Mutating a minibinder against a CHY-type domain-containing protein

The target is the CHY-type domain-containing protein of Hymenobacter montanus.

Target sequence: MTCYGTGVNARTQCAHYHSERDIIAIKFKCCDTFYACIQCHNEAVAHAPVVWSKTERQTEAILCGNCHSTLRIADYFAADNACPVCQAAFNPGCANHYPLYFEM

Starting binder sequence: GLPPNMSLEDLKELADKFVEKIGSERLKELVDEEFEYYAKNPELNPDGRNYAYAGRAIIRAAKWLESGQIDEDEFVYEIRLILLSLTPGK

Co-folded model of the target and the binder:
């Protein structure tokens, strides 16, 4: 899977967020494209982001930057800040940002 | 456009210009509360990057409000999301 953004590396870290645990990317419904974060998306495109609805949580819209598996939104929510495939640690602060990507 | 090195204060000033133009005291109070949260919690702010993009998002939301595409509560929610996007973590 290809991840877009500003200064993005193979672990999906970007110019905005590149700590050890900033290793997810999010598929944006509005453009069907993985971006490393909301800011990467907003720098690259002119349109406003569109969140995934509560009925769309089976969509594989999360990319793990460690193992490059895609994850269903529901599985990402349930995973307690770790990749359910490779066990890499995710930044727990990402949960505070769910409303930027997902209808809550 | 907007300068790439805007601050949280610059974003507040920008939002205030639109809110004052509307003239709603309720809207002013709600928007003030959203910004006050981050003024009281500076550890939630990133190192200053991307505020220009937040400024463009504020302008866009203000135009939606002025045109009637969204109401005041929806505008406040857009402000909340814009400010949230500036906090640490993806």

All structures and outcomes described here are computed predictions, and none comes from an experiment.

The first mutant is E74Q+S85I. Binder Glu74 has no lasting target contact, while Ser85 rests against target Leu100 and hydrogen-bonds through its backbone to target Tyr17 and Gln39. Introduced into the starting binder, the pair is a predicted setback for binding. No reliable complex emerges, perhaps because isoleucine crowds the space that serine occupies.

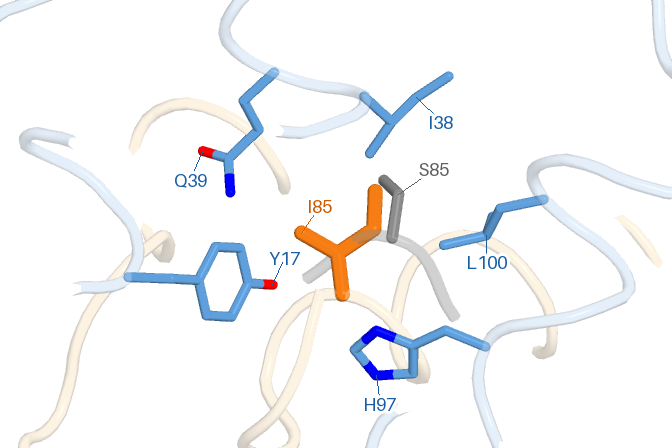
S85I is shown with the old side chain gray, the new one orange, and target Tyr17, Gln39 and Leu100 blue. The close-ups each come from a single predicted structure, whose polar contacts are dashed; a bond that most other predictions lack is treated as absent in the text.

L81V+L86V shortens two binder leucines: Leu81 lies against target Pro99 and Leu100, and Leu86 grazes target Tyr17 and Gln39. In predicted binding, this is a step backward from the running best, still the starting design. The binder's placement becomes uncertain. Valine may be too short to cover the nonpolar patch, though either mutation could be responsible.

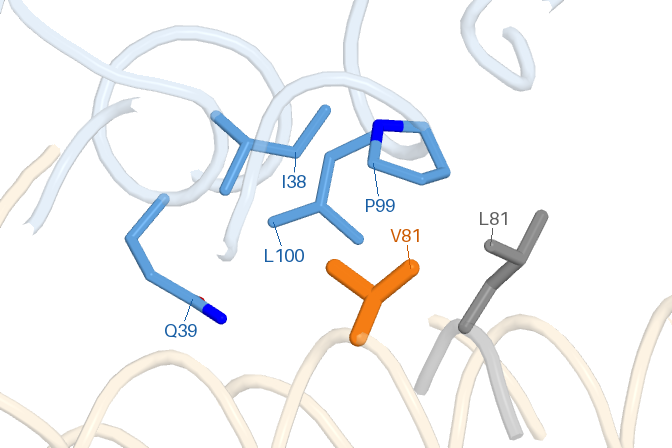
L81V is shown beside target Pro99 and Leu100.

In Y37E+A57M+L84I+K90M, binder Tyr37 and Ala57 start without stable contacts. Leu84 touches target Asn96, His97, Pro99 and Leu100, while Lys90 sits among target Tyr17, Asp22, Ile24, Ala36 and Cys37, donating hydrogen bonds to the target backbone. The computed verdict is an improved binder, which becomes the running best. Glu37 stays free, Met57 reaches target Asn42, and Ile84 retains target His97 and Leu100. Met90 gives up lysine's side-chain hydrogen bonds but keeps most of its neighbors and adds target Cys94. Methionine may fill this pocket without the cost of burying a charge, but its contribution is not isolated.

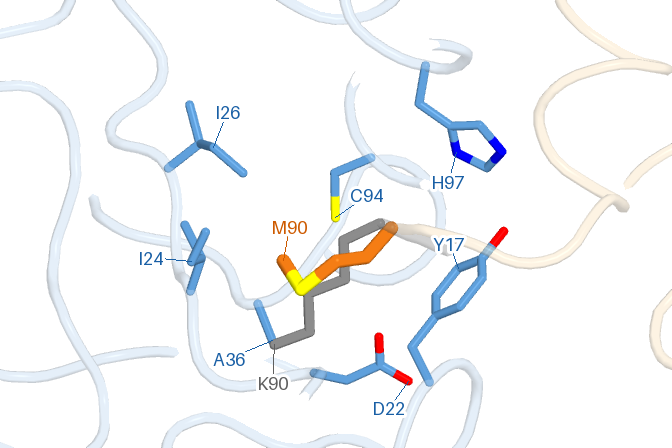
K90M is shown among target Tyr17, Asp22, Ile24 and Cys94.

R56H+Y77W replaces binder Arg56, which brushes target Glu43, and Tyr77, which brushes target Pro99. These mutations are a large setback for modelled binding, leaving no dependable pose. Such faint original contacts do not explain the size of the loss.

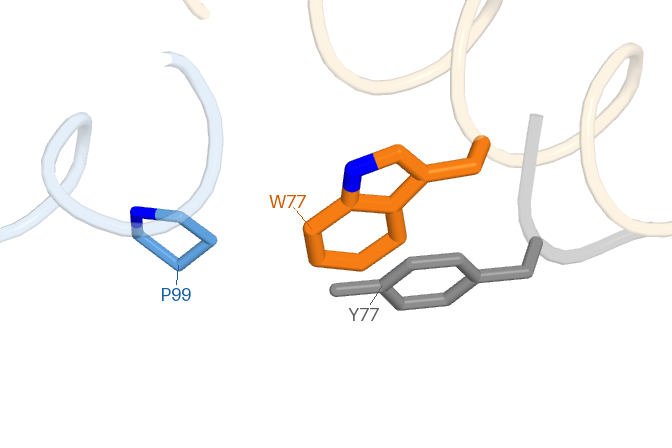
Y77W is shown near target Pro99.

Next comes Y53W+R56Y+G89D+M90I. Binder Tyr53 lies across target Gln39, Asn42 and Glu43, with Arg56 nearby; the Gly89 backbone bonds to target Tyr17 and His97, and Met90 fills its pocket. Predicted binding falls far below the running best, and no convincing complex forms. Tryptophan lacks the hydroxyl that probably bonds to target Asn42, and aspartate may strain the binder's tail where glycine bends freely.

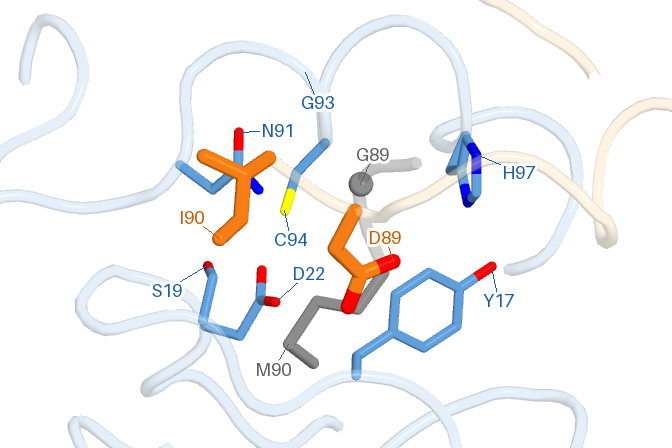
M90I+G89D is laid onto the earlier design's pose, near target Tyr17, Asp22, Cys94 and His97.

M57E+R60K+S85K+M90F alters binder Met57 beside target Asn42, Arg60 at the fringe of the same site, Ser85 against target Leu100, and the pocket residue Met90. The prediction is a severely impaired binder. Its position is unresolved, but lysine at 85 and a rigid ring at 90 could both overfill their sites.

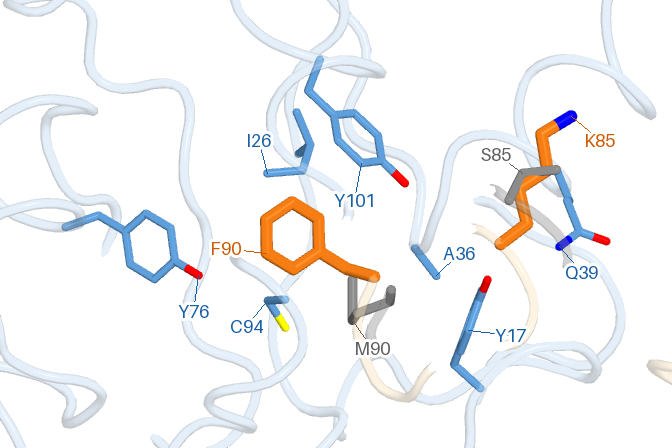
M90F+S85K is shown with target Tyr17, Gln39, Cys94 and Tyr101.

Y77I+I84S+T87D+M90I changes the binder's peripheral Tyr77, its Met90, and two partners of target His97: Ile84, which also touches target Leu100, and the hydrogen-bonding Thr87. Introduced together, they are a major predicted setback, with no trustworthy pose. Serine plausibly sacrifices nonpolar contact, and aspartate may disturb the hydrogen bonding around the histidine.

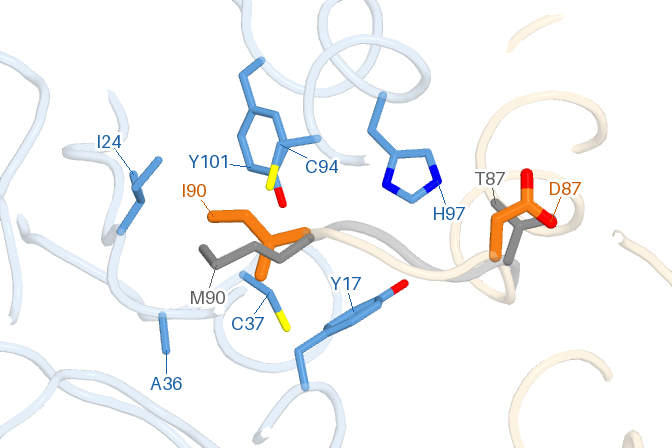
M90I+T87D is shown with target Tyr17, Ile24, His97 and Tyr101.

E29K+E78Q replaces two binder glutamates that have no persistent target partner. In expected binding, it is neither a gain nor a loss, and the running best stands. Neither new residue engages the target. Elsewhere, hydrogen bonds to target Val45, Asn96 and His97 appear as others to target Tyr17 and Gln39 vanish, possibly an even trade.

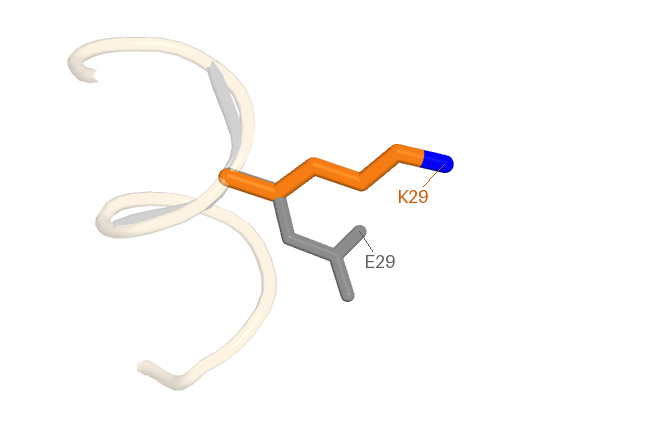
E29K is shown with the old binder laid onto the new pose and no target residue close enough to draw.

L81I+T87V reshapes binder Leu81, against target Pro99 and Leu100, and removes the Thr87 hydroxyl that bonds to target His97. The modelled verdict is a greatly impaired binder. No credible pose remains, although both side chains keep roughly their size. The missing hydroxyl, branching close to the backbone at 81, or both may be to blame.

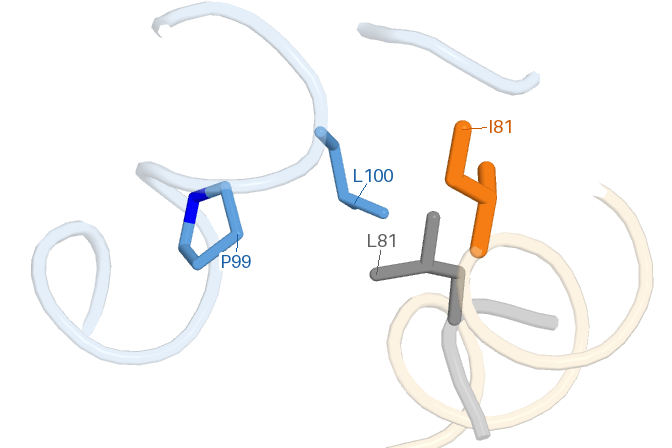
L81I is shown beside target Pro99 and Leu100.

In L30K+G48P+E78Q+S85T, only binder Ser85 starts with steady contacts, to target Tyr17, Gln39 and Leu100. The set is a predicted improvement for binding and is carried forward. Thr85 keeps target Leu100 but loses both backbone hydrogen bonds, and the other new residues remain unengaged. The binder's tail also sheds some hydrogen bonds, while its Arg60 gains bonds to the backbone of target Asn42, Val45 and Ala46. Small, polar threonine may fit where isoleucine and lysine would not, and proline may steady the start of the binder's third helix.

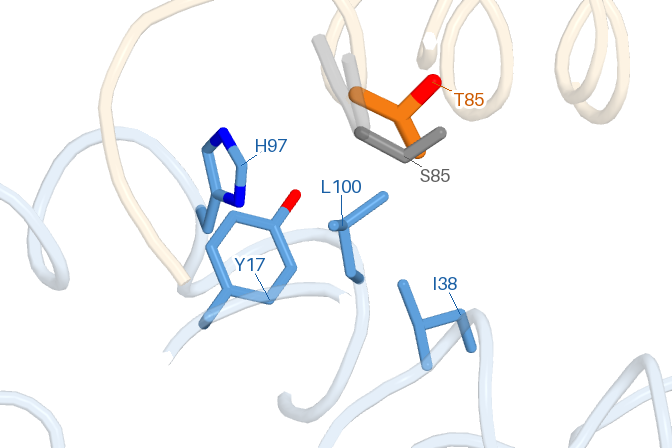
S85T is shown with target Tyr17, Ile38, His97 and Leu100.

Y53H+L81Y+G89T+M90E affects binder Tyr53 on target Gln39 and Asn42, Leu81 on target Pro99 and Leu100, the lightly engaged Gly89, and Met90 in its pocket. In computed binding, this is a long step backward from the running best. The complex is poorly defined. Glutamate would probably be repelled by target Asp22, and tyrosine may be too bulky at 81.

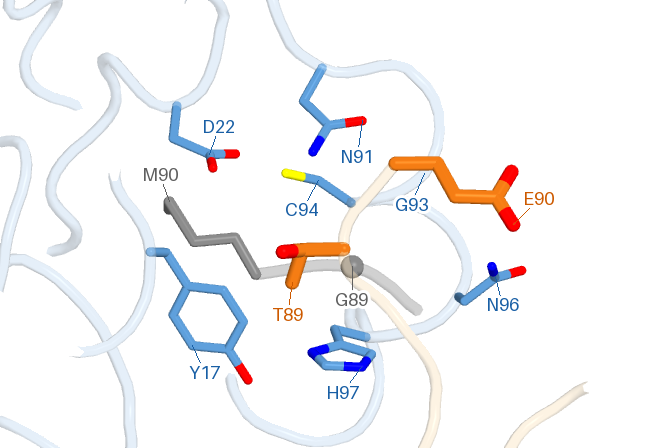
M90E+G89T is laid onto the earlier design's pose, near target Tyr17, Asp22, Cys94 and His97.

R60I+W64F+P88Q+M90V replaces binder Arg60, bonded to the target backbone; Trp64, against target His47 and Ala48; Pro88, whose backbone bonds to target Asn96; and Met90. The result is a much poorer predicted binder. Ile60 and Phe64 lose hold of the target, as does Met57. The Gln88 backbone bonds to target His97, and Val90 stays in the pocket but misses target Ile24. The shorter side chains seem to lack the necessary reach.

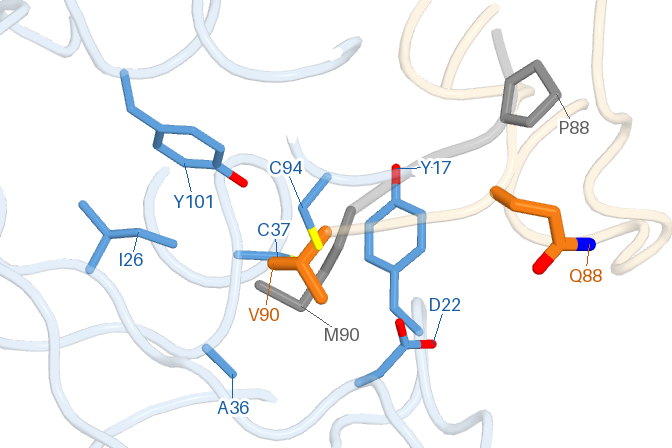
M90V+P88Q is shown with target Tyr17, Asp22, Cys37 and Cys94.

E36D+A52Q+Q69T+L81M includes one binder residue in steady contact, Leu81 against target Pro99 and Leu100. Introduced into the running best, these mutations bring a large predicted improvement and are kept. Met81 has the same partners, and the other three still have none. Among other shifts, binder Tyr53 regains target Glu43. Flexible, unbranched methionine may follow the nonpolar patch better than leucine, valine, isoleucine or tyrosine, though the contacts alone do not explain so large a gain.

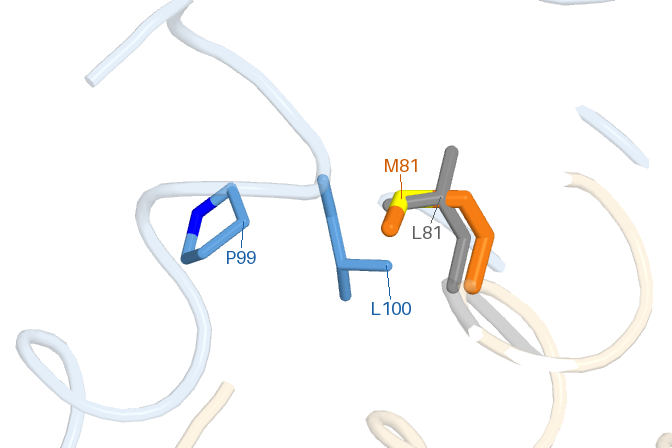
L81M is shown beside target Pro99 and Leu100.

Y38M+N50I changes binder Tyr38, which has no regular partner, and Asn50, which hydrogen-bonds to target Gln39. In modelled binding, the mutant improves on the running best and replaces it. Met38 remains free, while Ile50 leans against target Gln39. Close packing may be worth more here than a hydrogen bond that competes with water, although an indirect effect of Met38 is possible.

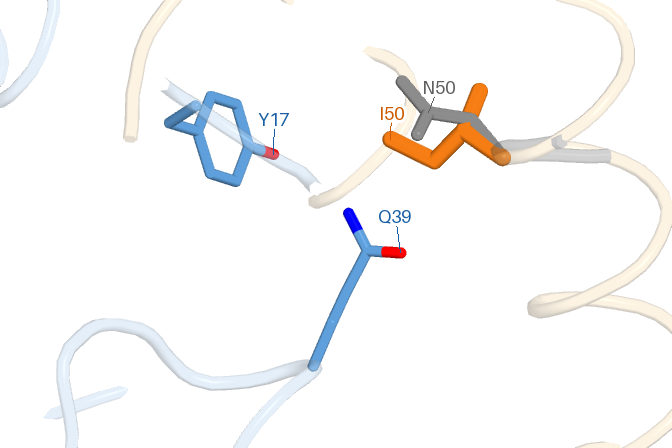
N50I is shown with target Tyr17 and Gln39.

I50V+R60N+Q78M+I84L alters binder Ile50 on target Gln39, Arg60 bonded to target Val45, Gln78 grazing target Ala48, and Ile84 against target His97, Pro99 and Leu100. The predicted verdict is a heavily impaired binder. Leu84 preserves its position's contacts and Met78 merely skims target Pro49, but Val50 and Asn60 disengage, and binder Tyr53 loses target Asn42 and Glu43. Shortening at 50 and 60 is the likelier cause.

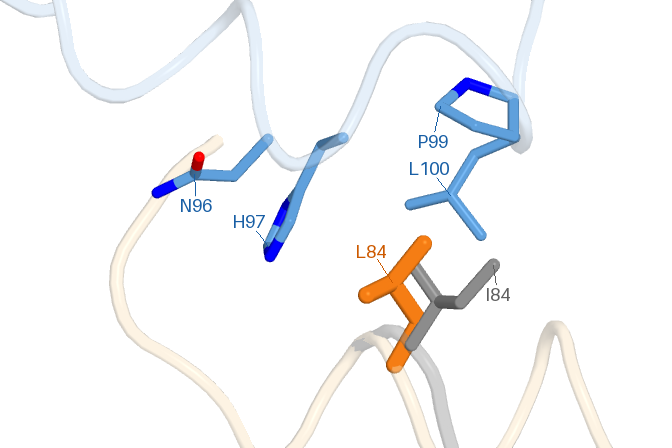
I84L is shown with target Asn96, His97, Pro99 and Leu100.

R49V+R56T+M57F+R60K replaces binder Arg56, now in a salt bridge with target Glu43, and Arg60, bonded to target Val45. Binder Arg49 and Met57 only brush target Ala15 and Asn42, respectively. The combination is a large setback for expected binding. Phe57 meets target Gln39 and Asn42, and Lys60 still bonds to the target backbone, but Val49 and Thr56 find no partner. Binder Ile50 loses target Gln39, and Tyr53 loses target Asn42. The broken salt bridge probably matters, and phenylalanine may displace its neighbors.

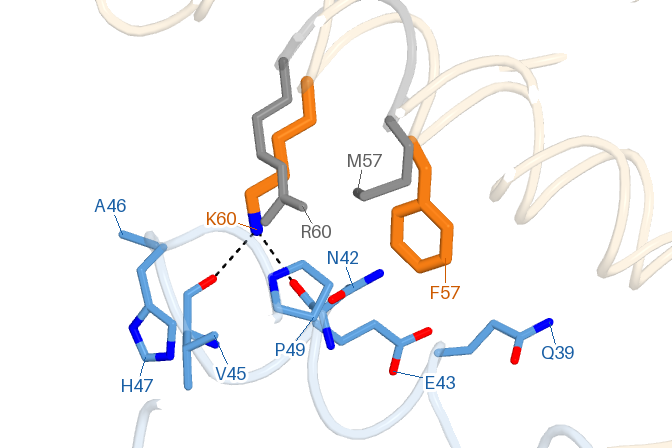
R60K+M57F is shown with target Gln39, Asn42, Glu43 and Val45.

The best design overall is the mutant completed by Y38M+N50I, predicted to bind far better than the start and with a confidently modelled interface. It carries L30K+E36D+Y37E+Y38M+G48P+N50I+A52Q+A57M+Q69T+E78Q+L81M+L84I+S85T+K90M.

Final binder sequence: GLPPNMSLEDLKELADKFVEKIGSERLKEKVDEEFDEMAKNPELNPDPRIYQYAGRMIIRAAKWLESGTIDEDEFVYQIRMILITLTPGM

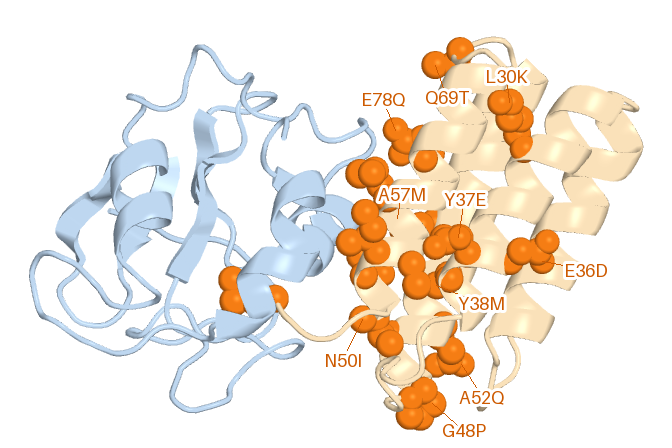
The final complex is shown with the target pale blue, the binder pale orange, and side chains that differ from the start as orange spheres.

The predictions favor a binder whose third helix presents Ile50 to target Gln39, Tyr53 to target Gln39, Asn42 and Glu43, and Trp64 to target His47 and Ala48. Long, positive arginines suit 56 and 60, reaching target Glu43 and the Val45 backbone. On the fourth helix, they favor nonpolar Met81 and Ile84 over target Pro99 and Leu100, with a small threonine at 85. In the tail, they favor a hydroxyl at 87 for target His97, retention of Pro88 and Gly89, and methionine at 90 among target Tyr17, Asp22, Ile24 and Cys94.

Weaker predicted binding accompanies shorter side chains at 56, 60 and 64, valine at 50, replacement of Tyr53, bulk at 85, acidic residues in the tail, and aromatic or beta-branched residues at 81 and 90. Because every mutant combines several mutations, each of these preferences remains an inference.